# Nanobody changes against a Peptacetobacter DUF1492 protein

The target was a DUF1492 domain-containing protein from Peptacetobacter, or possibly one domain of it.

Target sequence: MATLITRLKDKDCIKVTEEILKEYKYIKLGLKTLREQLELIDEDIISLPAVGCSERVQMSPSGSPTEDSALEIIEQKKMIEKKIEENEALIKAVDRGLNNLDLIHRQVIEYTMIDKQSWVYICDKLKYSETQLREKKKEAIKSLSYALFGYDISDEDDLLKRI

Starting nanobody, numbered sequentially along the chain: QVQLQESGGGLVQPGGSLRLSCAASGSISDFDAVGWYRQAPGKQREQVATIYFGIIKLYADSVKGRFTISRDNAKNTVYLQMNSLKPEDTAVYYCNAVIYPPGGEPIESWGQGTQVTVSS

A model of the two together, with the target as the first chain:
């Protein structure tokens, strides 16, 4: 029987959240690529020679090379669909977390982690000091980690007390 | 709870390679995090490599560039490829799987561990 021996520490949750934000654009680009691959696979399925198999009088489908190829393509499709599902769920969770931030916290994350702008540019654009924006960045990352890892992690009061 | 079983440990010379496997009794795609921890004698258990949400791979700094985590959902198996092994990598390696339920505490499953010994 598994027991709850060790909880993931807050700093590990935050580090993973930072990595997800750094990879956000690449995850979205990968989704586009996976969807394009899925379209190509669907075209291959439509053109398979076995589409009209009722006319072949198939007495013993002994796993002919053509039928084995069709099964392989269908399995590849399922693997790609699973990858799309996983990536979409992660992006939706990040987007929900970003949309729940107030404007300044969202902007700090978008500029620093997604668009990777310099602090000089960001401070000038947003009219805050670097010290203020670094604090807002920390607060936003904690809030986003909550959206990814769950609300009842042991630091709930720290996240909510920023008001 | 899923049952996790590690294999592939053993004795290897410095600079050598090992591949650890962790077989799960259920679907590993149902877990939010799957990965590897290690514990050397007299030390605390530490994270080695973890796949979060099926996409994000996190490595301990001491193993970056030498270790590679991967998974095969069809086989319900997580792998740790360990290259350029050092004596400092000597430890019991544990497979771990975690669910982060909304509004609840994390649900963890652990394997029994496999010994890796790197010795000249």
């Amino acid at each position: 029987m598994a027991t709850l021996i060790t909880r993931l520490k807050d700093k590990d949750c935050i580090k993973v959240t930072e990595e997800i934000l750094k990879e956000y654009k690449y995850i979205k680009l990968g989704l586009k690529t996976l969807r394009e691959q899925l379209e190509l696979i669907d075209e291959d399925i439509i053109s398979l020679p076995a589409v009209g198999c009722s006319e072949r009088v198939q007495m013993s489908p002994s796993g002919s090379p053509t039928e084995d190829s069709a099964l392989e393509i269908i399995e590849q499709k399922k693997m790609i669909e699973k990858k799309i599902e996983e990536n979409e769920a992660l992006i939706k969770a990040v987007d929900r977390g970003l949309n729940n931030l107030d404007l300044i916290h969202r902007q700090v994350i978008e500029y620093t982690m997604i668009d990777k702008q310099s602090w000089v540019y960001i401070c000038d654009k947003l009219k805050y000091s670097e010290t203020q924006l670094r604090e807002k960045k920390k607060e936003a990352i904690k809030s986003l980690s909550y959206a990814l890892f769950g609300y009842d992690i042991s630091d709930e009061d720290d996240l909510l007390k920023r008001i | 709870q899923v049952q996790l079983q590690e294999s592939g440990g053993g004795l290897v010379q410095p600079g050598g390679s090992l591949r650890l496997s962790c077989a799960a009794s259920g679907s590993i795609s149902d877990f939010d995090a799957v990965g590897w921890y290690r514990q050397a004698p007299g030390k605390q258990r530490e994270q080695v490599a973890t796949i979060y949400f099926g996409i994000i791979k996190l490595y301990a700094d001491s193993v970056k560039g030498r270790f590679t985590i991967s998974r095969d959902n069809a086989k319900n198996t997580v792998y740790l490829q360990m290259n350029s092994l050092k004596p400092e990598d000597t430890a019991v390696y544990y497979c771990n799987a975690v669910i982060y339920p909304p509004g609840g505490e994390p649900i963890e499953s652990w394997g029994q561990g496999t010994q890796v010994t790197v010795s000249s």

Every structure and effect on binding described here came from computation, and none was measured.

## 1. Y100->N + G104->L

The first mutant carried Y100->N + G104->L in CDR3, and its predicted binding was about the same as that of the starting design. The binder's Y100 had rested against target F149. In an altered pose, N100 instead hydrogen-bonded to the backbone of target I5 and touched T6, while binder Y52 and F53 lost contact with target F149 and L148, respectively. Position 104 had no lasting contact with either side chain. New polar contact may have offset lost hydrophobic contact, although the two changes could not be separated. The starting sequence remained the working design.

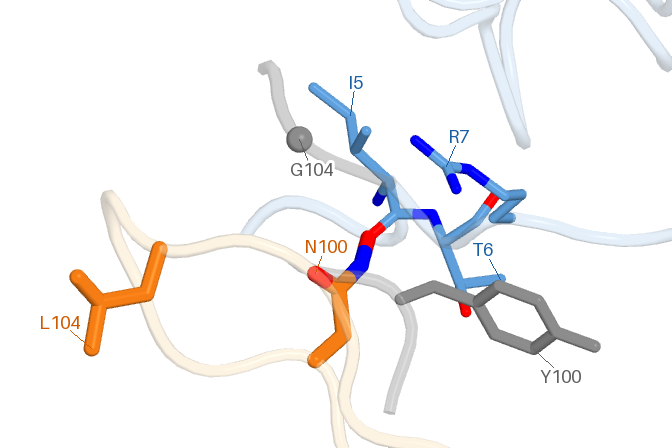
Y100->N + G104->L near target I5, T6 and R7, with the old binder superimposed on the new pose; old side chains are gray, new ones orange and target residues blue. Each close-up shows one of several predicted models, with close polar atoms joined by dashes; some don't hold up in repeat predictions, and the text doesn't count them.

## 2. P102->V

The CDR3 change P102->V had a neutral predicted effect. Proline had made no consistent contact, and valine only grazed target G150, apparently too little to matter. The change was not kept.

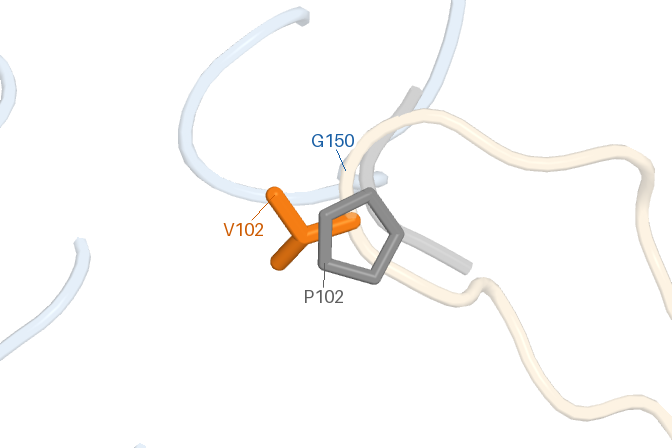
P102->V beside target G150.

## 3. G104->R

G104->R was predicted to leave binding essentially unchanged and was set aside. Where the CDR3 glycine had no stable contact, arginine merely brushed target G150 and Y151. Having accommodated both leucine and arginine, this position seemed to lie outside the main interface.

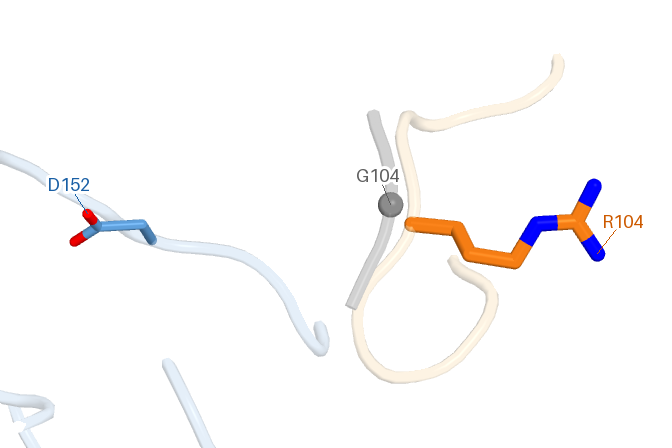
G104->R with target D152.

## 4. F53->V

With F53->V in CDR2, the mutant was a far poorer predicted binder and was discarded. The phenylalanine had nestled among target I20, L90, L148 and F149, a hydrophobic patch assembled from distant parts of the sequence. With valine, the nanobody could not be placed reliably. Valine is also nonpolar, but it was probably too short to span the patch.

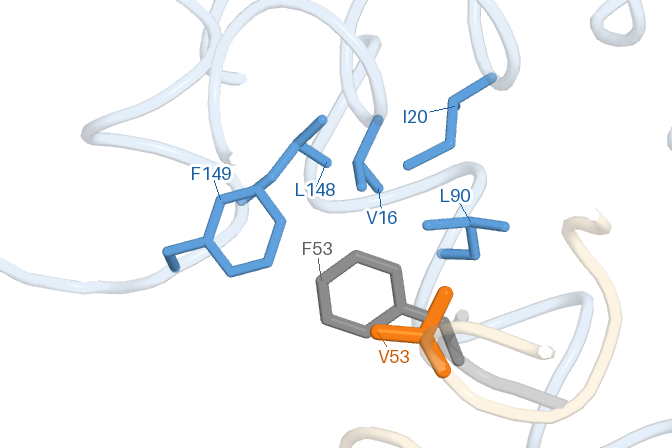
F53->V among target V16, I20, L90, L148 and F149.

## 5. L58->M

L58->M, at the end of CDR2, was predicted to strengthen binding. Leucine had lain against target K15; methionine kept that contact and also reached V16. Its longer, unbranched side chain plausibly fitted better along the helix, where the hydrocarbon stem of lysine adds to the nonpolar surface. This mutant became the working design.

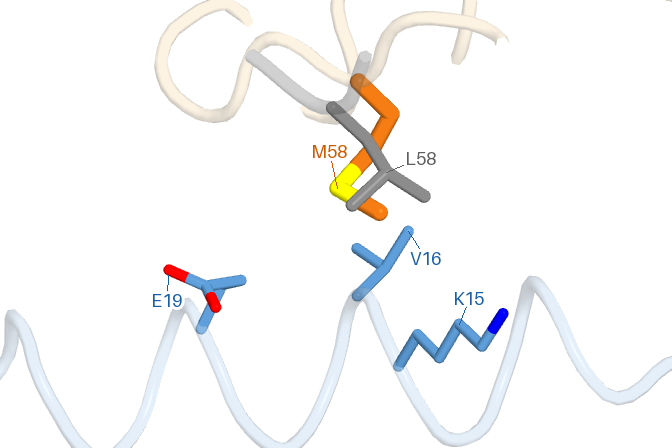
L58->M alongside target K15, V16 and E19.

## 6. G54->D

The predicted effect of G54->D was strongly negative. This CDR2 glycine had been in marginal contact with target E86, and the aspartate mutant had no dependable docked arrangement. Repulsion between neighboring carboxylates was a likely cause, especially as E86 formed a salt bridge with binder framework residue R71. Glycine was retained.

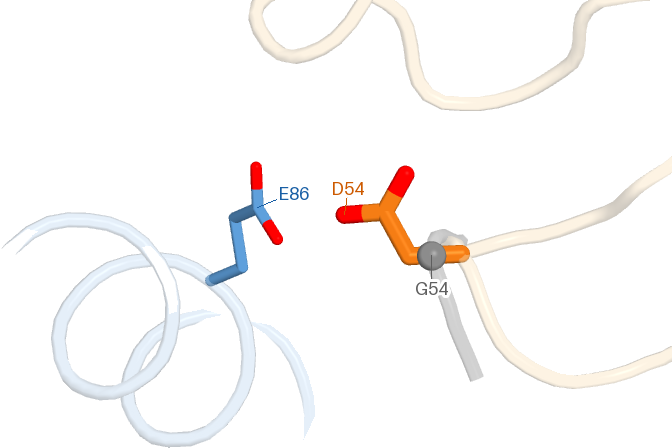
G54->D next to target E86.

## 7. Y52->T

Y52->T was predicted to weaken binding severely and was rejected. The CDR2 tyrosine had contacted both target V16 and F149, whereas the threonine mutant's position on the target was uncertain. A short, branched side chain presumably could not replace the broad ring between these hydrophobic residues.

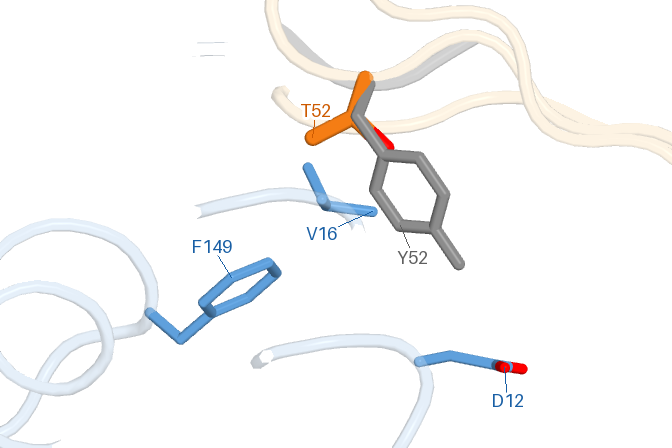
Y52->T near target D12, V16 and F149, with the mutant superimposed on the earlier design's pose.

## 8. S29->K

The CDR1 change S29->K produced a poorer predicted binder. Serine had sat against target K82 and hydrogen-bonded to it, but lysine left the complex without a trustworthy model. A long, positive side chain may have been crowded or repelled by the target's own lysine. The working design kept serine.

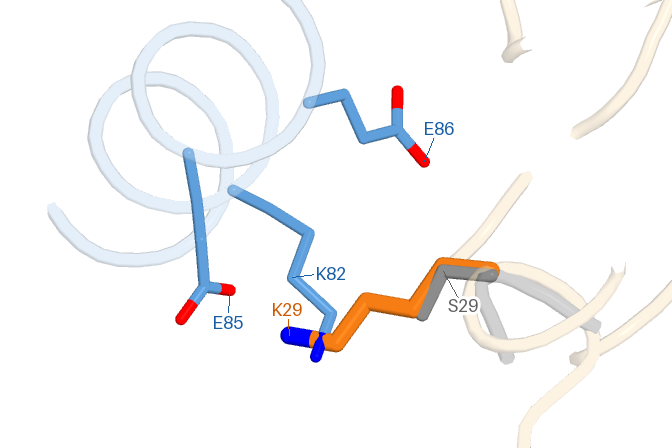
S29->K near target K82, E85 and E86, with the mutant overlaid on the earlier design's pose.

## 9. P101->R

For P101->R in CDR3, the predicted effect was positive. Proline had skimmed target F149 and G150, and arginine skimmed only G150. The nanobody also moved, and its S29 no longer lay against target K82. These contacts did not explain the gain, though removing proline's backbone constraint may have let the loop settle differently. R101 joined M58 in the working design.

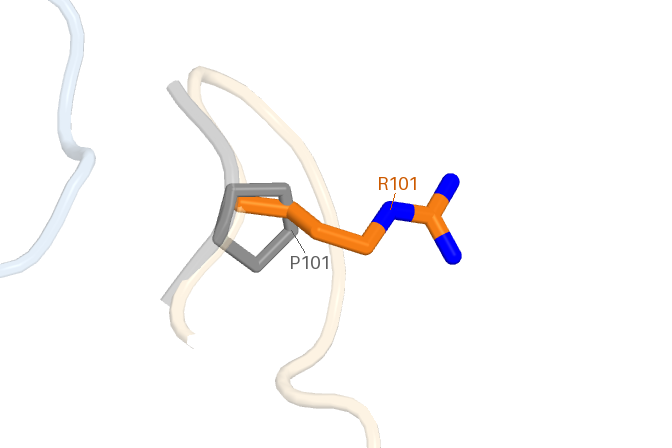
P101->R, with no target residue close enough to be drawn.

## 10. Y100->F

Y100->F was predicted to weaken binding and was not adopted. Phenylalanine preserved the CDR3 contact with target F149, although the pose changed. Only a hydroxyl group had been removed, so that group may have helped position the loop, but the contacts revealed no partner for it.

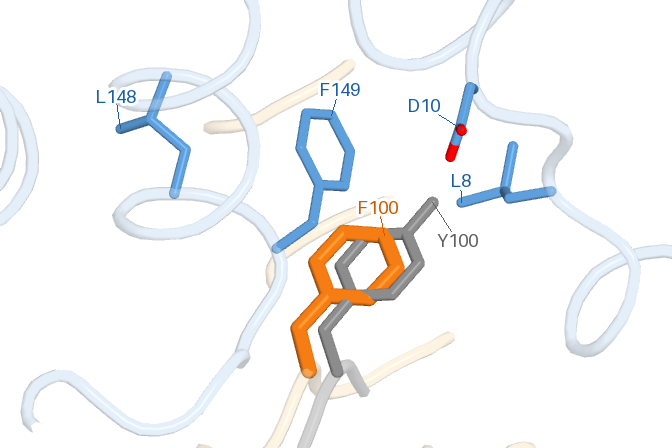
Y100->F with target L8, D10, L148 and F149.

## 11. F53->Y + I55->Y

The double CDR2 mutant F53->Y + I55->Y was a much poorer predicted binder and was dropped. Binder F53 had occupied the hydrophobic patch, and I55 had touched target I27, N87 and L90. With both tyrosines, no reliable complex emerged. A hydroxyl at 53 could have been costly to bury, or a ring at 55 too bulky, but neither change could be blamed individually.

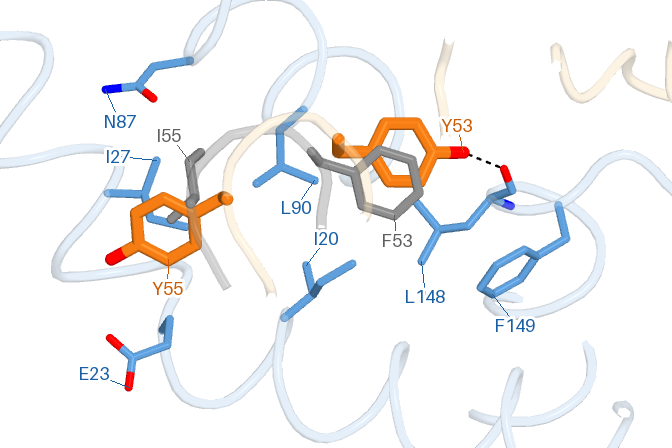
F53->Y + I55->Y among target I20, E23, I27, N87, L90, L148 and F149.

## 12. Y100->K

Y100->K had a large negative predicted effect, so tyrosine stayed. Lysine still lay against target F149, and in the altered pose binder E108 reached target R7. However, the working design's backbone hydrogen bond between binder G103 and target G150 was lost. Y100 may therefore have helped hold CDR3 in place. Contact with F149 was evidently insufficient, since phenylalanine and lysine both kept it, while the earlier asparagine double mutant had held level with different partners.

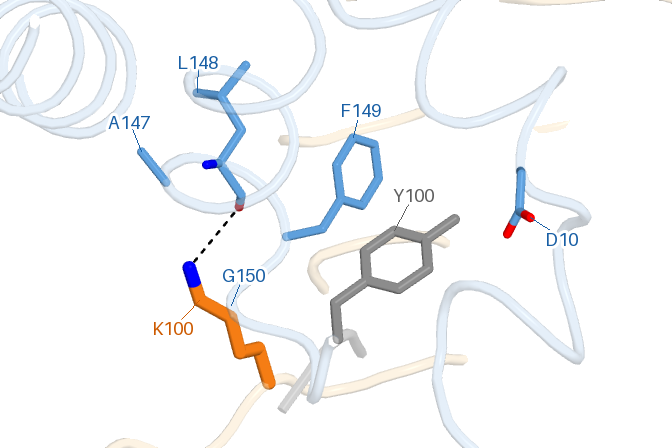
Y100->K near target D10, A147, L148, F149 and G150.

## 13. G54->R + E105->P

Together, G54->R + E105->P gave a better predicted binder. In CDR2, R54 lay against target E86, which glycine had only grazed. In CDR3, neither E105 nor P105 made a lasting contact. As the nanobody repositioned, its M58 gained target E19 and its I55 lost target I27.

A positive side chain near E86 was consistent with the earlier result for aspartate, although the modelled contact was not a salt bridge. Proline might also have stiffened CDR3, so the gain belonged to the pair. Both changes entered the working design.

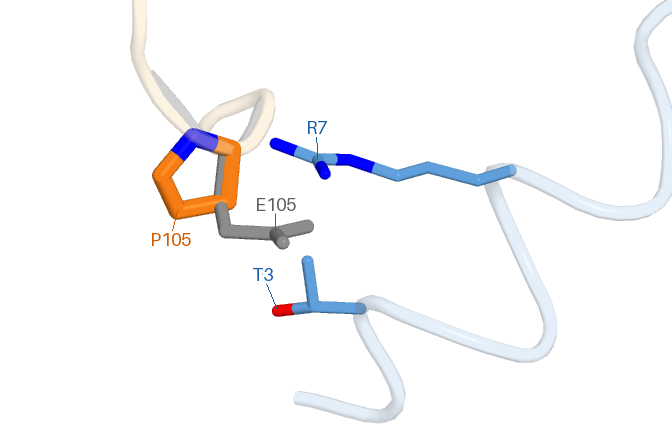
E105->P with target T3 and R7, the old binder superimposed on the new pose.

## 14. D32->N

D32->N in CDR1 was predicted to weaken binding sharply and was rejected. Neither side chain consistently touched the target, yet the pose moved. Binder F53 gained target V16 and binder R54 formed a salt bridge with target E86, but binder I55 lost target N87 and L90, and binder M58 lost target E19. The aspartate's charge may have organized the binding loops indirectly. The new salt bridge did not make up for the losses.

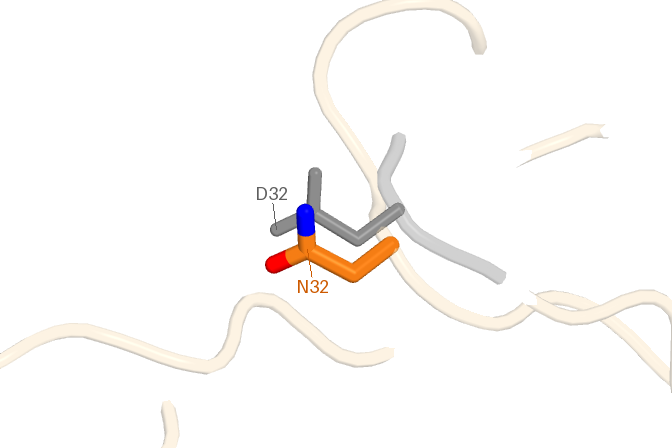
D32->N, with no target residue near enough to be shown.

## 15. P102->R

P102->R made no appreciable difference to predicted binding. The CDR3 proline had by now come to graze target G150. Arginine hydrogen-bonded to the backbone of target A147, and a change of pose brought binder Y52 against target L8. The cost of ordering and desolvating arginine may have cancelled these additions. As with valine, the change was not kept.

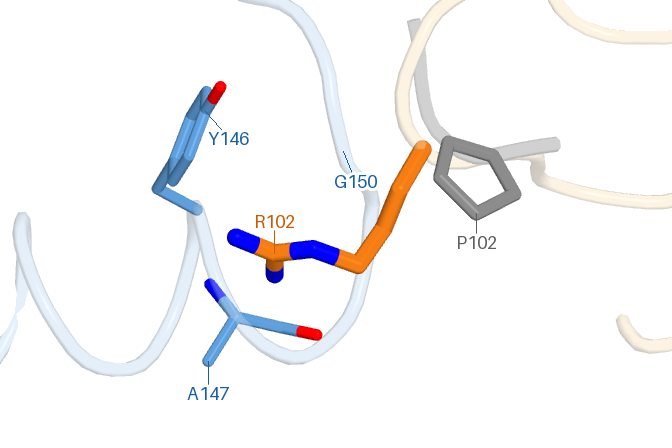
P102->R near target Y146, A147 and G150.

## What the predictions favored

The best design carried G54->R + L58->M + P101->R + E105->P. It was a far better predicted binder than the start, and its interface was modelled with confidence.

Final sequence: QVQLQESGGGLVQPGGSLRLSCAASGSISDFDAVGWYRQAPGKQREQVATIYFRIIKMYADSVKGRFTISRDNAKNTVYLQMNSLKPEDTAVYYCNAVIYRPGGPPIESWGQGTQVTVSS

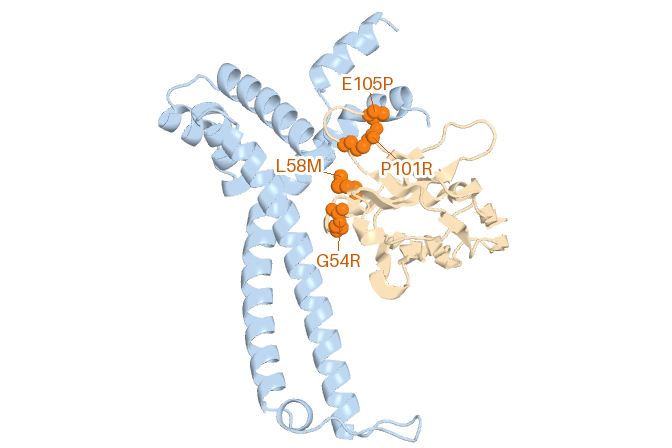
The final complex, with the target pale blue, the binder pale orange and side chains that differ from the start shown as orange spheres.

The predictions favored a hydrophobic core built on CDR2, with large aromatic side chains at binder positions 52 and 53. Y52 covered target V16 and F149, and F53 met target I20, L90, L148 and F149. Aliphatic residues surrounded them: binder I55 against target N87 and L90, binder I56 against target E19, I20 and E23, and a flexible binder M58 against target K15 and E19.

Near target E86, the models favored positive charge, with binder R71 forming a salt bridge and R54, tested only with P105, lying alongside. In CDR3 they preferred Y100 against target F149 and arginine over proline at 101, with the backbone of binder G103 hydrogen-bonded to target G150. Binder positions 102 and 104 tolerated substitution without benefit.

Within the binder, the predictions argued against small side chains at 52 or 53, paired tyrosines at 53 and 55, aspartate at 54, lysine at 29, and phenylalanine or lysine at 100. They also favored keeping D32, even though it had no steady partner on the target.